Scientist: Which surface does this nanobody cover on its target, an MbcA/ParS/Xre antitoxin family protein from Oceanospirillales? Here are the sequences, each numbered sequentially along its chain.

Target: MTSTNAREVPDEALVLGTAIANLRPLLDLTHAELHKIIGRDRKTIARSGIEPASPSGQLATLLIRVYRSAHVLMGDDNGVIHWLNTRNKAFGRQPKELLFTTQGLVSVVSYLDAHRGKV

Starting nanobody: QVQLVQSGGGLVQAGGSLRLSCAASVRLSSIFVMGWYRQAPGKQRELVADINTRGITTYADSGKGRFTISRDNAKNTVYLQMNRLKPEDTAVYYCHAMLISSGLESAWGQGTQVTVSS

Computed backbone of the complex, before any changes:
């Protein structure tokens, strides 16, 4: 089947865009911060979603994993926000500061997954 | 692997109401975000409303003020109450859930037709 919609949005891109928009307030991120983390602004996400295989989609997926793994470990959203904004000795800084580069985001995911994987 | 079973829907006159239900085969605490999308003939699928793990809801402009999404954790079910229905709400409505998992696991319900006659 050929796509004839000039801007047809695949279901998976629509869904990921919806998920990341829902995530922003759960992490207490501004729209500007989210844009910097995943490389896609609010209007583009709303209009076009985020293709999961794209660079922005991969970053968005990692950010969702940060939330999910931190939530399991911290127990609630306030705990997640507190953890992200508190200096962590393993990182030498607030984990939130690491979210703004790909290397940093992966490091946070790896840290959380290692601790969550014992569950 | 997760299954979503939809119920509700059907034919209703303009101005009427319908309640859509979507029951999940897993606890809602395992679901990051769950919600409703719709697809009218000749149009792409669009978000209608969703609800996340904290109960924060999002509504598309087309249904804002008329539609209410809610959840019942005991029944593993999410509901979409649709009031003051208009013919332009006619579409197949799909429930979708994204799971708490490393792989972005998600599932779609089977779809239910909503037809609003004038």
């Amino acid at each position: 089947m050929t796509s004839t919609n000039a801007r047809e949005v695949p279901d998976e891109a629509l869904v990921l865009g919806t998920a990341i928009a829902n995530l922003r307030p759960l992490l207490d991120l501004t729209h500007a911060e989210l844009h910097k983390i995943i490389g896609r602004d609010r209007k583009t996400i709303a209009r076009s979603g985020i293709e999961p295989a794209s660079p922005s989609g991969q970053l968005a997926t990692l950010l969702i994993r940060v939330y999910r793994s931190a939530h399991v470990l911290m127990g609630d959203d306030n705990g997640v926000i507190h953890w992200l904004n508190t200096r962590n000795k393993a990182f030498g800084r607030q984990p939130k500061e690491l979210l703004f580069t790909t290397q940093g985001l992966v490091s946070v995911v790896s840290y959380l997954d290692a601790h969550r994987g014992k569950v | 692997q997760v299954q979503l079973v939809q119920s509700g829907g059907g034919l209703v006159q303009a101005g009427g109401s319908l309640r859509l239900s979507c029951a999940a085969s897993v606890r809602l605490s395992s679901i990051f975000v769950m919600g409703w999308y719709r697809q009218a003939p000749g149009k792409q699928r669009e978000l209608v409303a969703d609800i996340n793990t904290r109960g924060i809801t999002t509504y598309a402009d087309s249904g804002k003020g008329r539609f209410t999404i809610s959840r019942d954790n005991a029944k593993n079910t999410v509901y979409l109450q649709m009031n003051r229905l208009k013919p332009e709400d006619t579409a197949v409505y799909y429930c979708h859930a994204m799971l708490i998992s490393s792989g972005l696991e998600s599932a779609w319900g089977q779809g239910t037709q909503v037809t609003v006659s004038s």

Colleague: It covers a mostly helical surface, running from the target's V9 and D11 through V15, T18, A19, N22 and L26, and across to T61, I64, Y67, R68 and D77. The binder's framework meets the N-terminal end, while its CDR loops cover the rest. Every structure and outcome here comes from a structure prediction model, with no experimental check.

Scientist: The best design so far serves as the template for each variant. What happens with I100->A and S102->G in CDR3?

Colleague: The predicted effect is neutral, so the template stays. The binder's I100 rests against the target's R68, which S102 does not engage. After the mutations, both positions hydrogen-bond to R68 through their backbones, perhaps offsetting the lost side-chain contact.

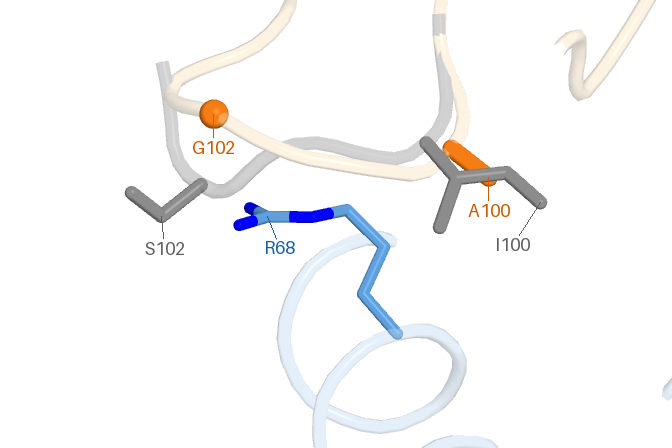
I100->A and S102->G near R68, with the old binder laid onto the new pose, old side chains gray, new ones orange and target residues blue. In every panel, a dashed line is a polar contact in that particular model; a bond that most other predictions lack is treated as absent in the text.

Scientist: What about T53->I in CDR2?

Colleague: The calculation favors it, and it becomes the template. Threonine hydrogen-bonds to the target's Y67, whereas isoleucine makes a nonpolar contact there. An aromatic ring is a good partner for a hydrocarbon side chain, and that may be worth more than a hydrogen bond that water can also supply.

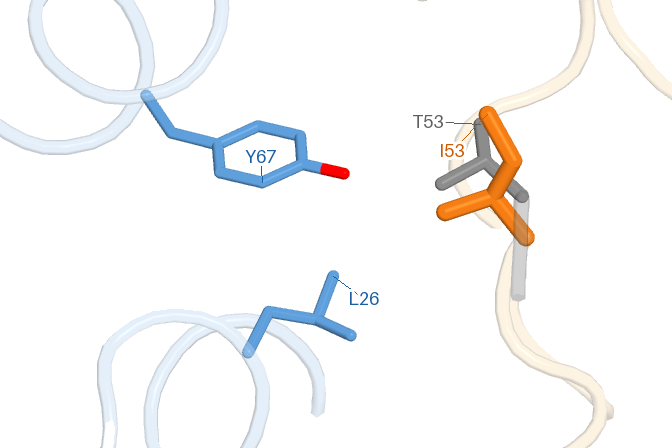
T53->I with the target's L26 and Y67.

Scientist: How do F32->D in CDR1 and S101->R in CDR3 fare together?

Colleague: This variant is far less likely to bind, by the model, and is dropped. The binder's F32 lies against the target's A19, L23, L26 and Y67, but aspartate finds no lasting partner. R101 reaches Y67 and H71, where serine only grazed R68. The pose shifts, and contacts of the binder's V33, Y37 and R45 are lost. Putting a charge on a hydrophobic patch is a plausible cause, though the mutations are not separated.

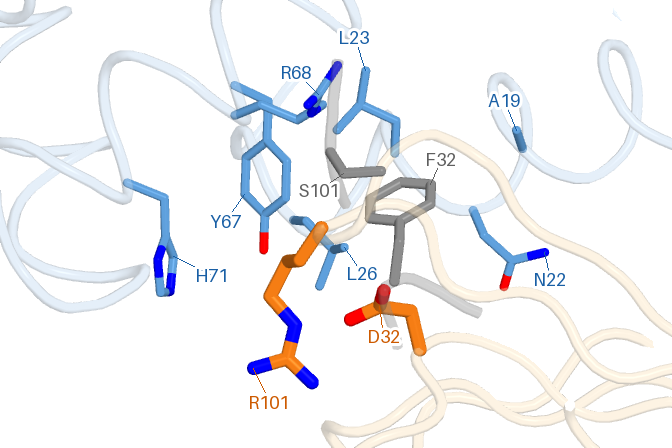
F32->D and S101->R with the target's A19, N22, L23, L26, Y67, R68 and H71.

Scientist: And N52->H in CDR2 with L104->F in CDR3?

Colleague: The predicted effect is strongly negative, so neither is kept. In the template, N52 hydrogen-bonds to the target's N22, and L104 touches its T61 and I64. The model cannot place this variant reliably, leaving no new contacts to interpret. Either larger side chain could be responsible.

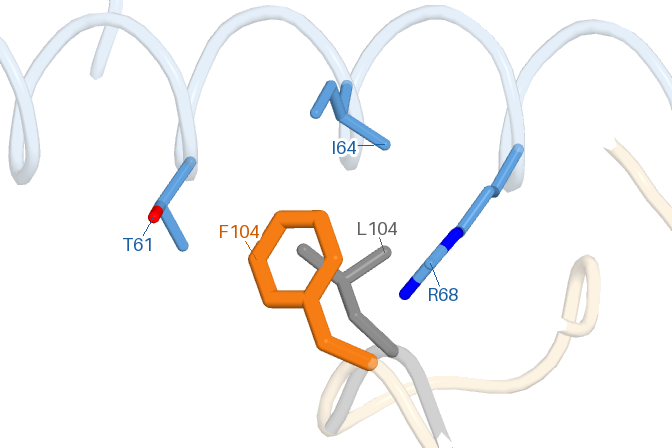
L104->F with the target's T61, I64 and R68.

Scientist: What do H96->W and G103->F do in CDR3?

Colleague: They make the design more likely to bind, by the model, and both join I53 in the template. Histidine touches the target's V15, while the broader tryptophan covers V15 and T18. Glycine has no stable contact, whereas F103 lies against the target's R68, whose long, flat-ended side chain suits an aromatic neighbor. The binder's I100 also gains H71, although V33 loses A19. Extra buried surface probably helps, but the credit belongs to the pair.

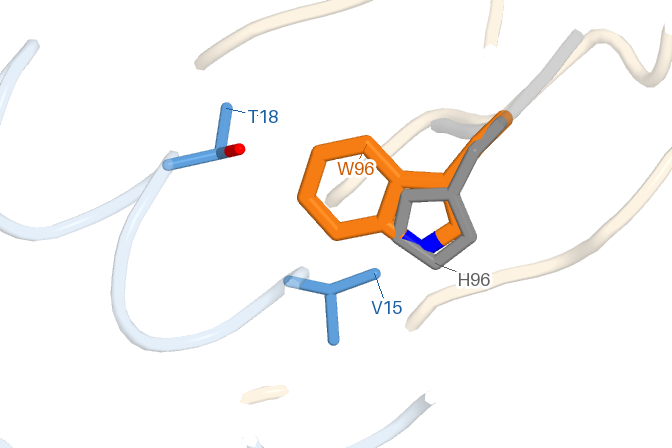
H96->W with the target's V15 and T18.

Scientist: Suppose R54->S in CDR2 is combined with W96->H.

Colleague: The calculation heavily disfavors that, and the template stands. The binder's R54 leans on the target's L26 and forms a salt bridge with D77. Serine keeps only a hydrogen bond to D77. Meanwhile, histidine at 96 retains V15 but gives up T18. Both sites lose something, so I can't apportion the cost.

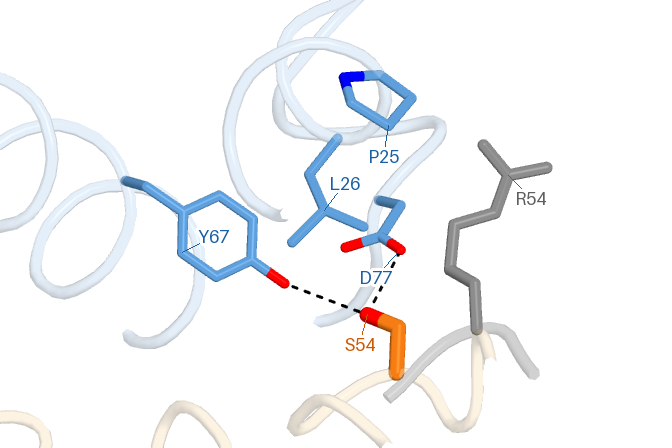
R54->S with the target's P25, L26, Y67 and D77.

Scientist: What does F103->L do by itself?

Colleague: It leaves the prediction about level, and F103 stays. Leucine keeps the contact with the target's R68 and adds I64 and R65. The extra contacts bring no clear benefit, but they suggest that an aliphatic side chain can serve here as well as a ring.

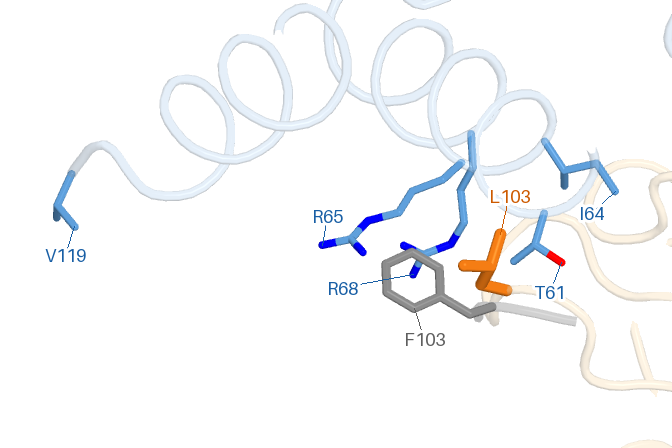
F103->L with the target's T61, I64, R65, R68 and V119.

Scientist: And its neighbor, with L104->F alone?

Colleague: The calculation has no real preference, so leucine remains. Phenylalanine keeps the target's I64 and exchanges T61 for R65 and R68. That tolerance casts suspicion on N52->H in the earlier pair, although the template has changed since then.

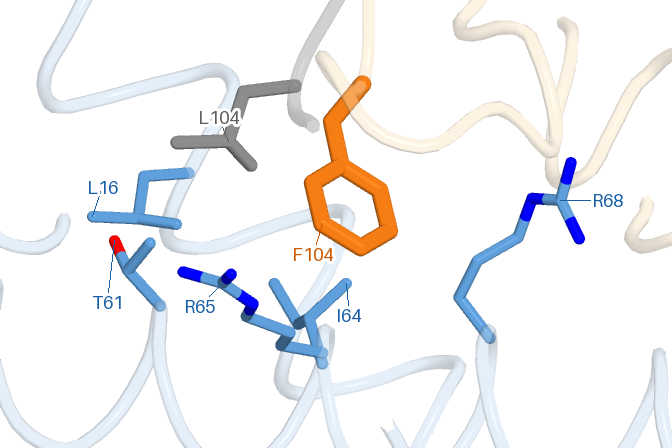
L104->F with the target's L16, T61, I64, R65 and R68.

Scientist: How about L104->H?

Colleague: The predicted effect is negligible, and the template is unchanged. The more polar histidine lets go of the target's T61 and I64 without settling against anything else. I infer that leucine's contacts there contribute little.

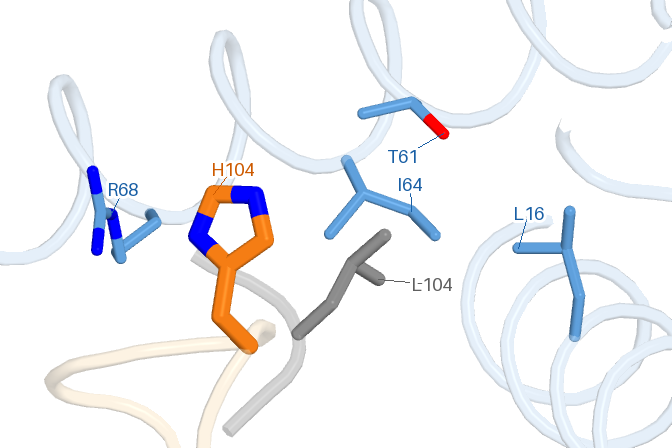
L104->H with the target's L16, T61, I64 and R68.

Scientist: Back in CDR2, what comes of R54->D?

Colleague: The predicted effect is negative, and arginine is retained. Aspartate still touches the target's L26, but it replaces the salt bridge with a negative charge close to D77. The binder's N52 also loses its hydrogen bond to N22. Since this mutation comes alone, it supports a preference for positive charge opposite D77.

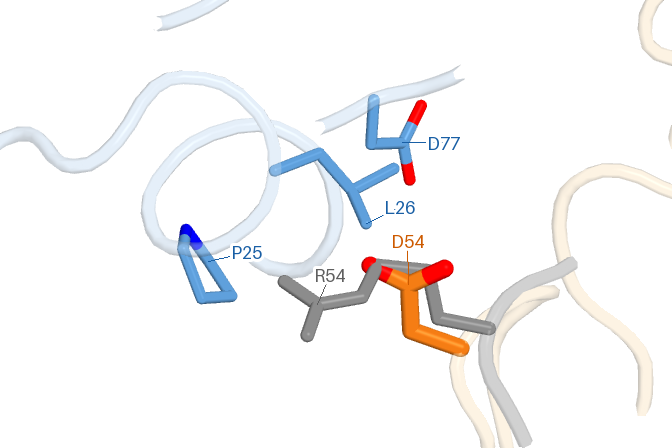
R54->D with the target's P25, L26 and D77.

Scientist: What about W96->H with L99->P, both in CDR3?

Colleague: By the model, that variant is less likely to bind, so it is set aside. Histidine again loses the target's T18. L99 only brushes R68, and proline has no persistent contact, while the binder's W108 loses D11. The smaller ring at 96 may explain the result, but proline could also distort the loop.

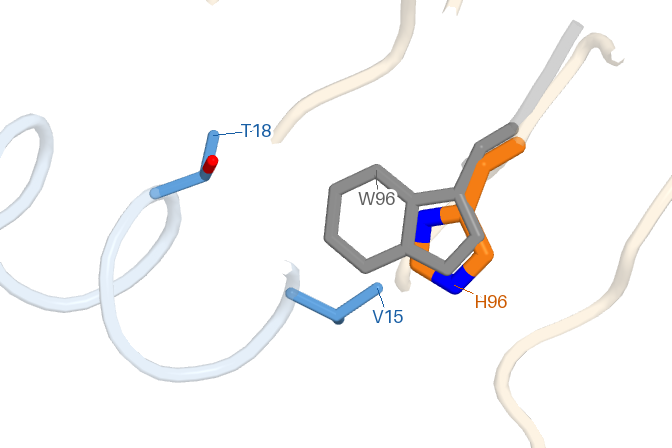
W96->H with the target's V15 and T18.

Scientist: Where does S102->R leave the design?

Colleague: About where it was in the calculation, with serine kept. S102 makes a backbone hydrogen bond to the target's R68, while arginine hardly meets that residue. Losing the bond seems to cost little, and the added charge earns nothing evident.

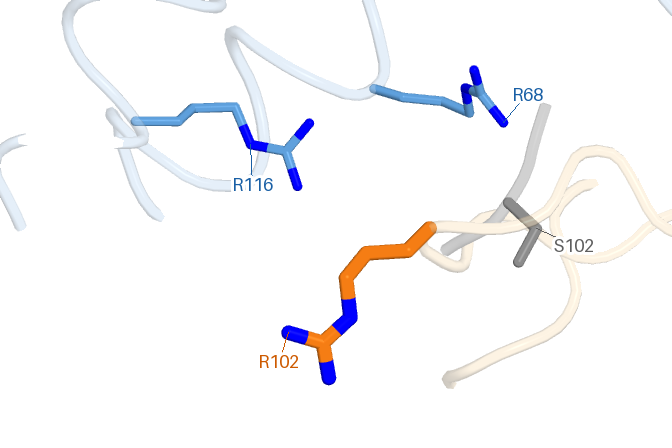
S102->R with the target's R68 and R116.

Scientist: And W96->H together with L104->G?

Colleague: That pair is disfavored by the calculation and is not adopted. Histidine reaches the target's V15 without T18, and glycine trades T61 and I64 for a faint touch on R68. The binder's Y37 loses V15 too. Every variant restoring H96 falls behind, which suggests that tryptophan matters, though each carries another mutation.

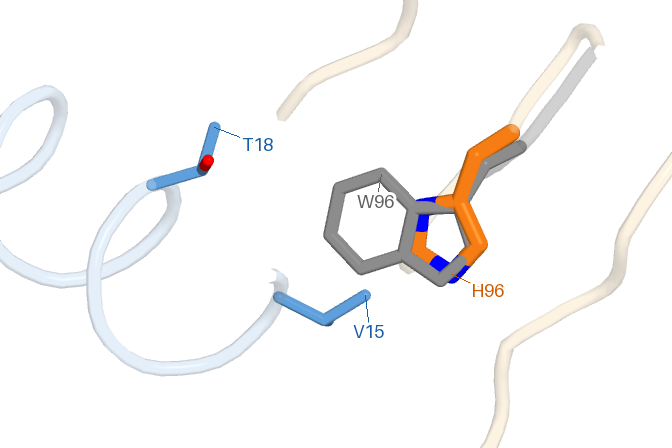
W96->H with the target's V15 and T18.

Scientist: What does N52->L do in CDR2?

Colleague: Its predicted effect is large and negative, so asparagine stays. N52 both touches and hydrogen-bonds to the target's N22, and with leucine the model finds no trustworthy arrangement. Leucine is similar in size but cannot make that bond. Histidine can hydrogen-bond, yet its variant also fares badly, so the amide's particular geometry may be what counts.

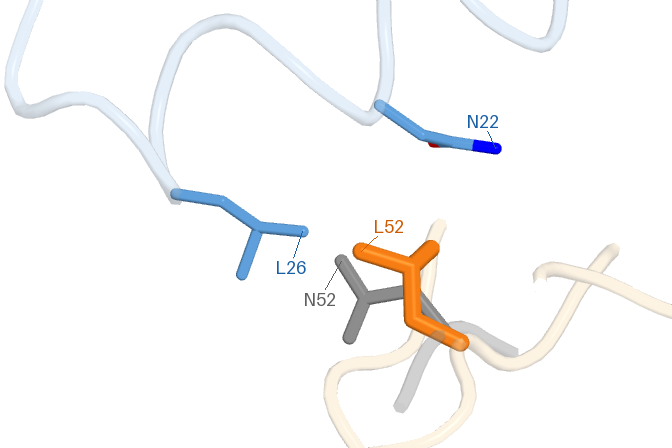
N52->L with the target's N22 and L26.

Scientist: In CDR1, how do F32->L and V33->S turn out?

Colleague: The model makes binding much less likely, and the template holds. F32 spans the target's A19, N22, L23, L26 and Y67, with V33 also against N22. The variant's placement is too uncertain to give contacts. Leucine may cover too little of the patch, or serine may remove needed support beside it.

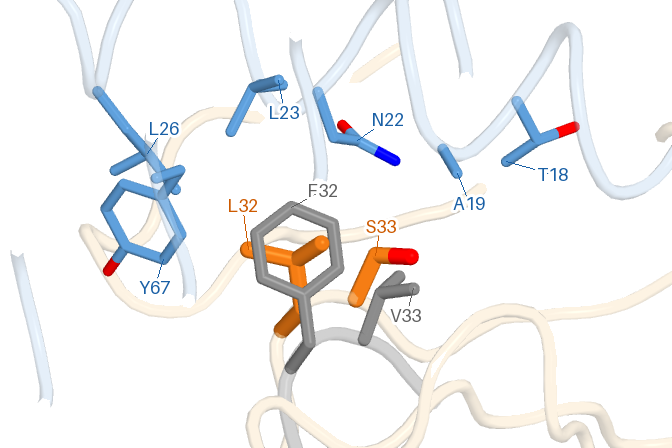
F32->L and V33->S with the target's T18, A19, N22, L23, L26 and Y67.

Scientist: What about L104->T in CDR3?

Colleague: It is neither favored nor disfavored, and is not carried forward. The shorter threonine leaves the target's T61 and I64. Elsewhere, the binder's Y37 gains a hydrogen bond to the backbone of L14, and D50 touches T18. As with histidine, leucine's contacts appear dispensable.

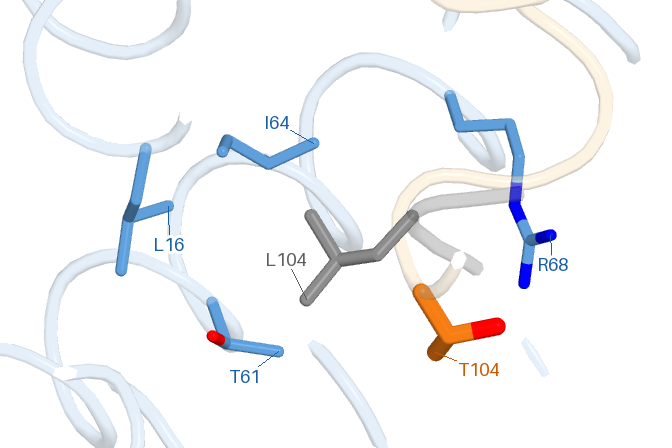
L104->T with the target's L16, T61, I64 and R68.

Scientist: What happens with I100->Q and F103->E in the same loop?

Colleague: The predicted effect is negative, so both original residues stay. I100 sits against the target's Y67 and H71, which glutamine only skims. Glutamate loses phenylalanine's contact with R68 and forms no lasting salt bridge, despite the opposite charge. This area seems to prefer nonpolar contact, although either mutation could dominate.

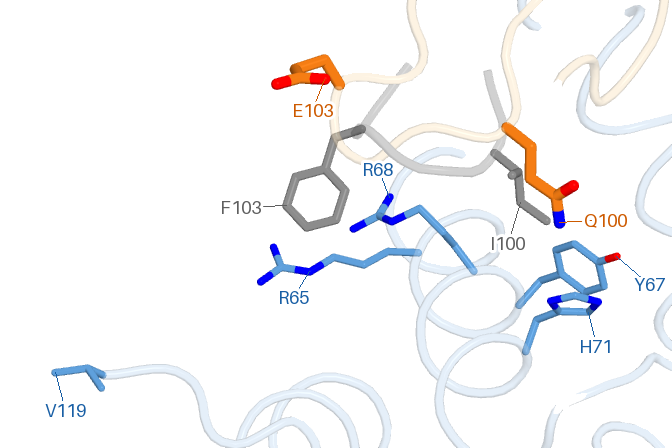
I100->Q and F103->E with the target's R65, Y67, R68, H71 and V119.

Scientist: And F32->Y in CDR1?

Colleague: The predicted outcome is essentially unchanged, and phenylalanine stays. Tyrosine covers the same target residues and adds hydrogen bonds to the backbone of A19 and L23. The shared ring probably does the work, with the new bonds perhaps just repaying the cost of burying a hydroxyl.

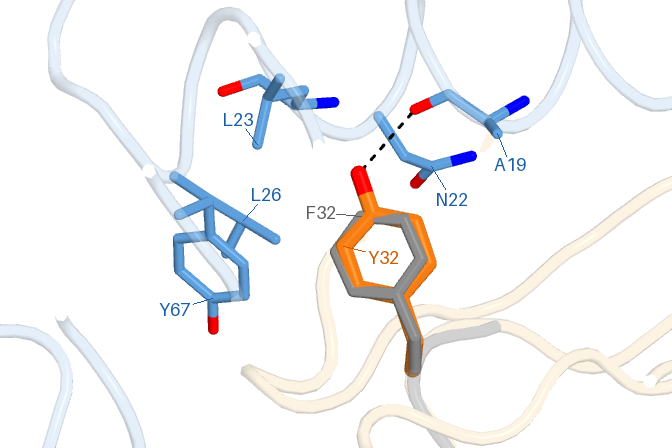
F32->Y with the target's A19, N22, L23, L26 and Y67.

Scientist: Which design comes out best overall?

Colleague: The one carrying T53->I, H96->W and G103->F. The calculation favors it far above the start, and its predicted interface is confident. I53 no longer shows a steady target contact in this structure, so my explanation for it remains tentative.

Final nanobody: QVQLVQSGGGLVQAGGSLRLSCAASVRLSSIFVMGWYRQAPGKQRELVADINIRGITTYADSGKGRFTISRDNAKNTVYLQMNRLKPEDTAVYYCWAMLISSFLESAWGQGTQVTVSS

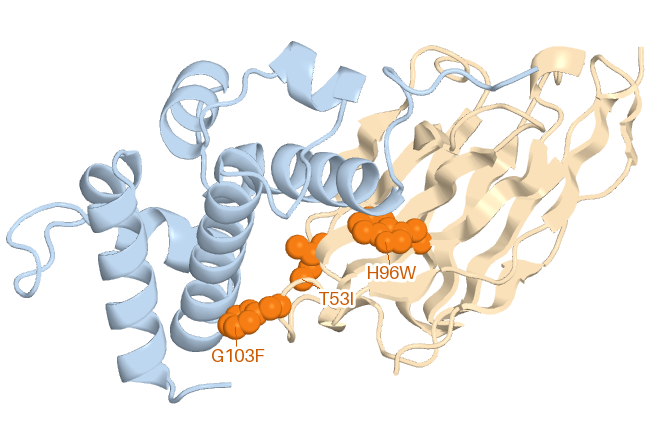
The whole final complex, with the target pale blue, the binder pale orange and side chains that differ from the start as orange spheres.

Scientist: So what does this target want from a binder?

Colleague: The predictions favor an aromatic ring, phenylalanine or tyrosine, at binder position 32 over the target's A19, L23, L26 and Y67. They favor asparagine at 52 against N22, arginine at 54 opposite D77, and isoleucine over threonine at 53. With less certainty, because the mutations come in pairs, they favor tryptophan at 96 over V15 and T18, and nonpolar side chains at 100 and 103 beside Y67, H71 and R68.

The binder's framework residues Y37, Q44, R45 and W108 meet the target's N-terminal stretch, but no variant tests them. Positions 102 and 104 tolerate varied side chains. The predictions argue against replacing N52, putting negative charge opposite D77, removing the ring at 32, or making 100 and 103 polar together. An added hydrogen bond or contact does not by itself improve predicted binding.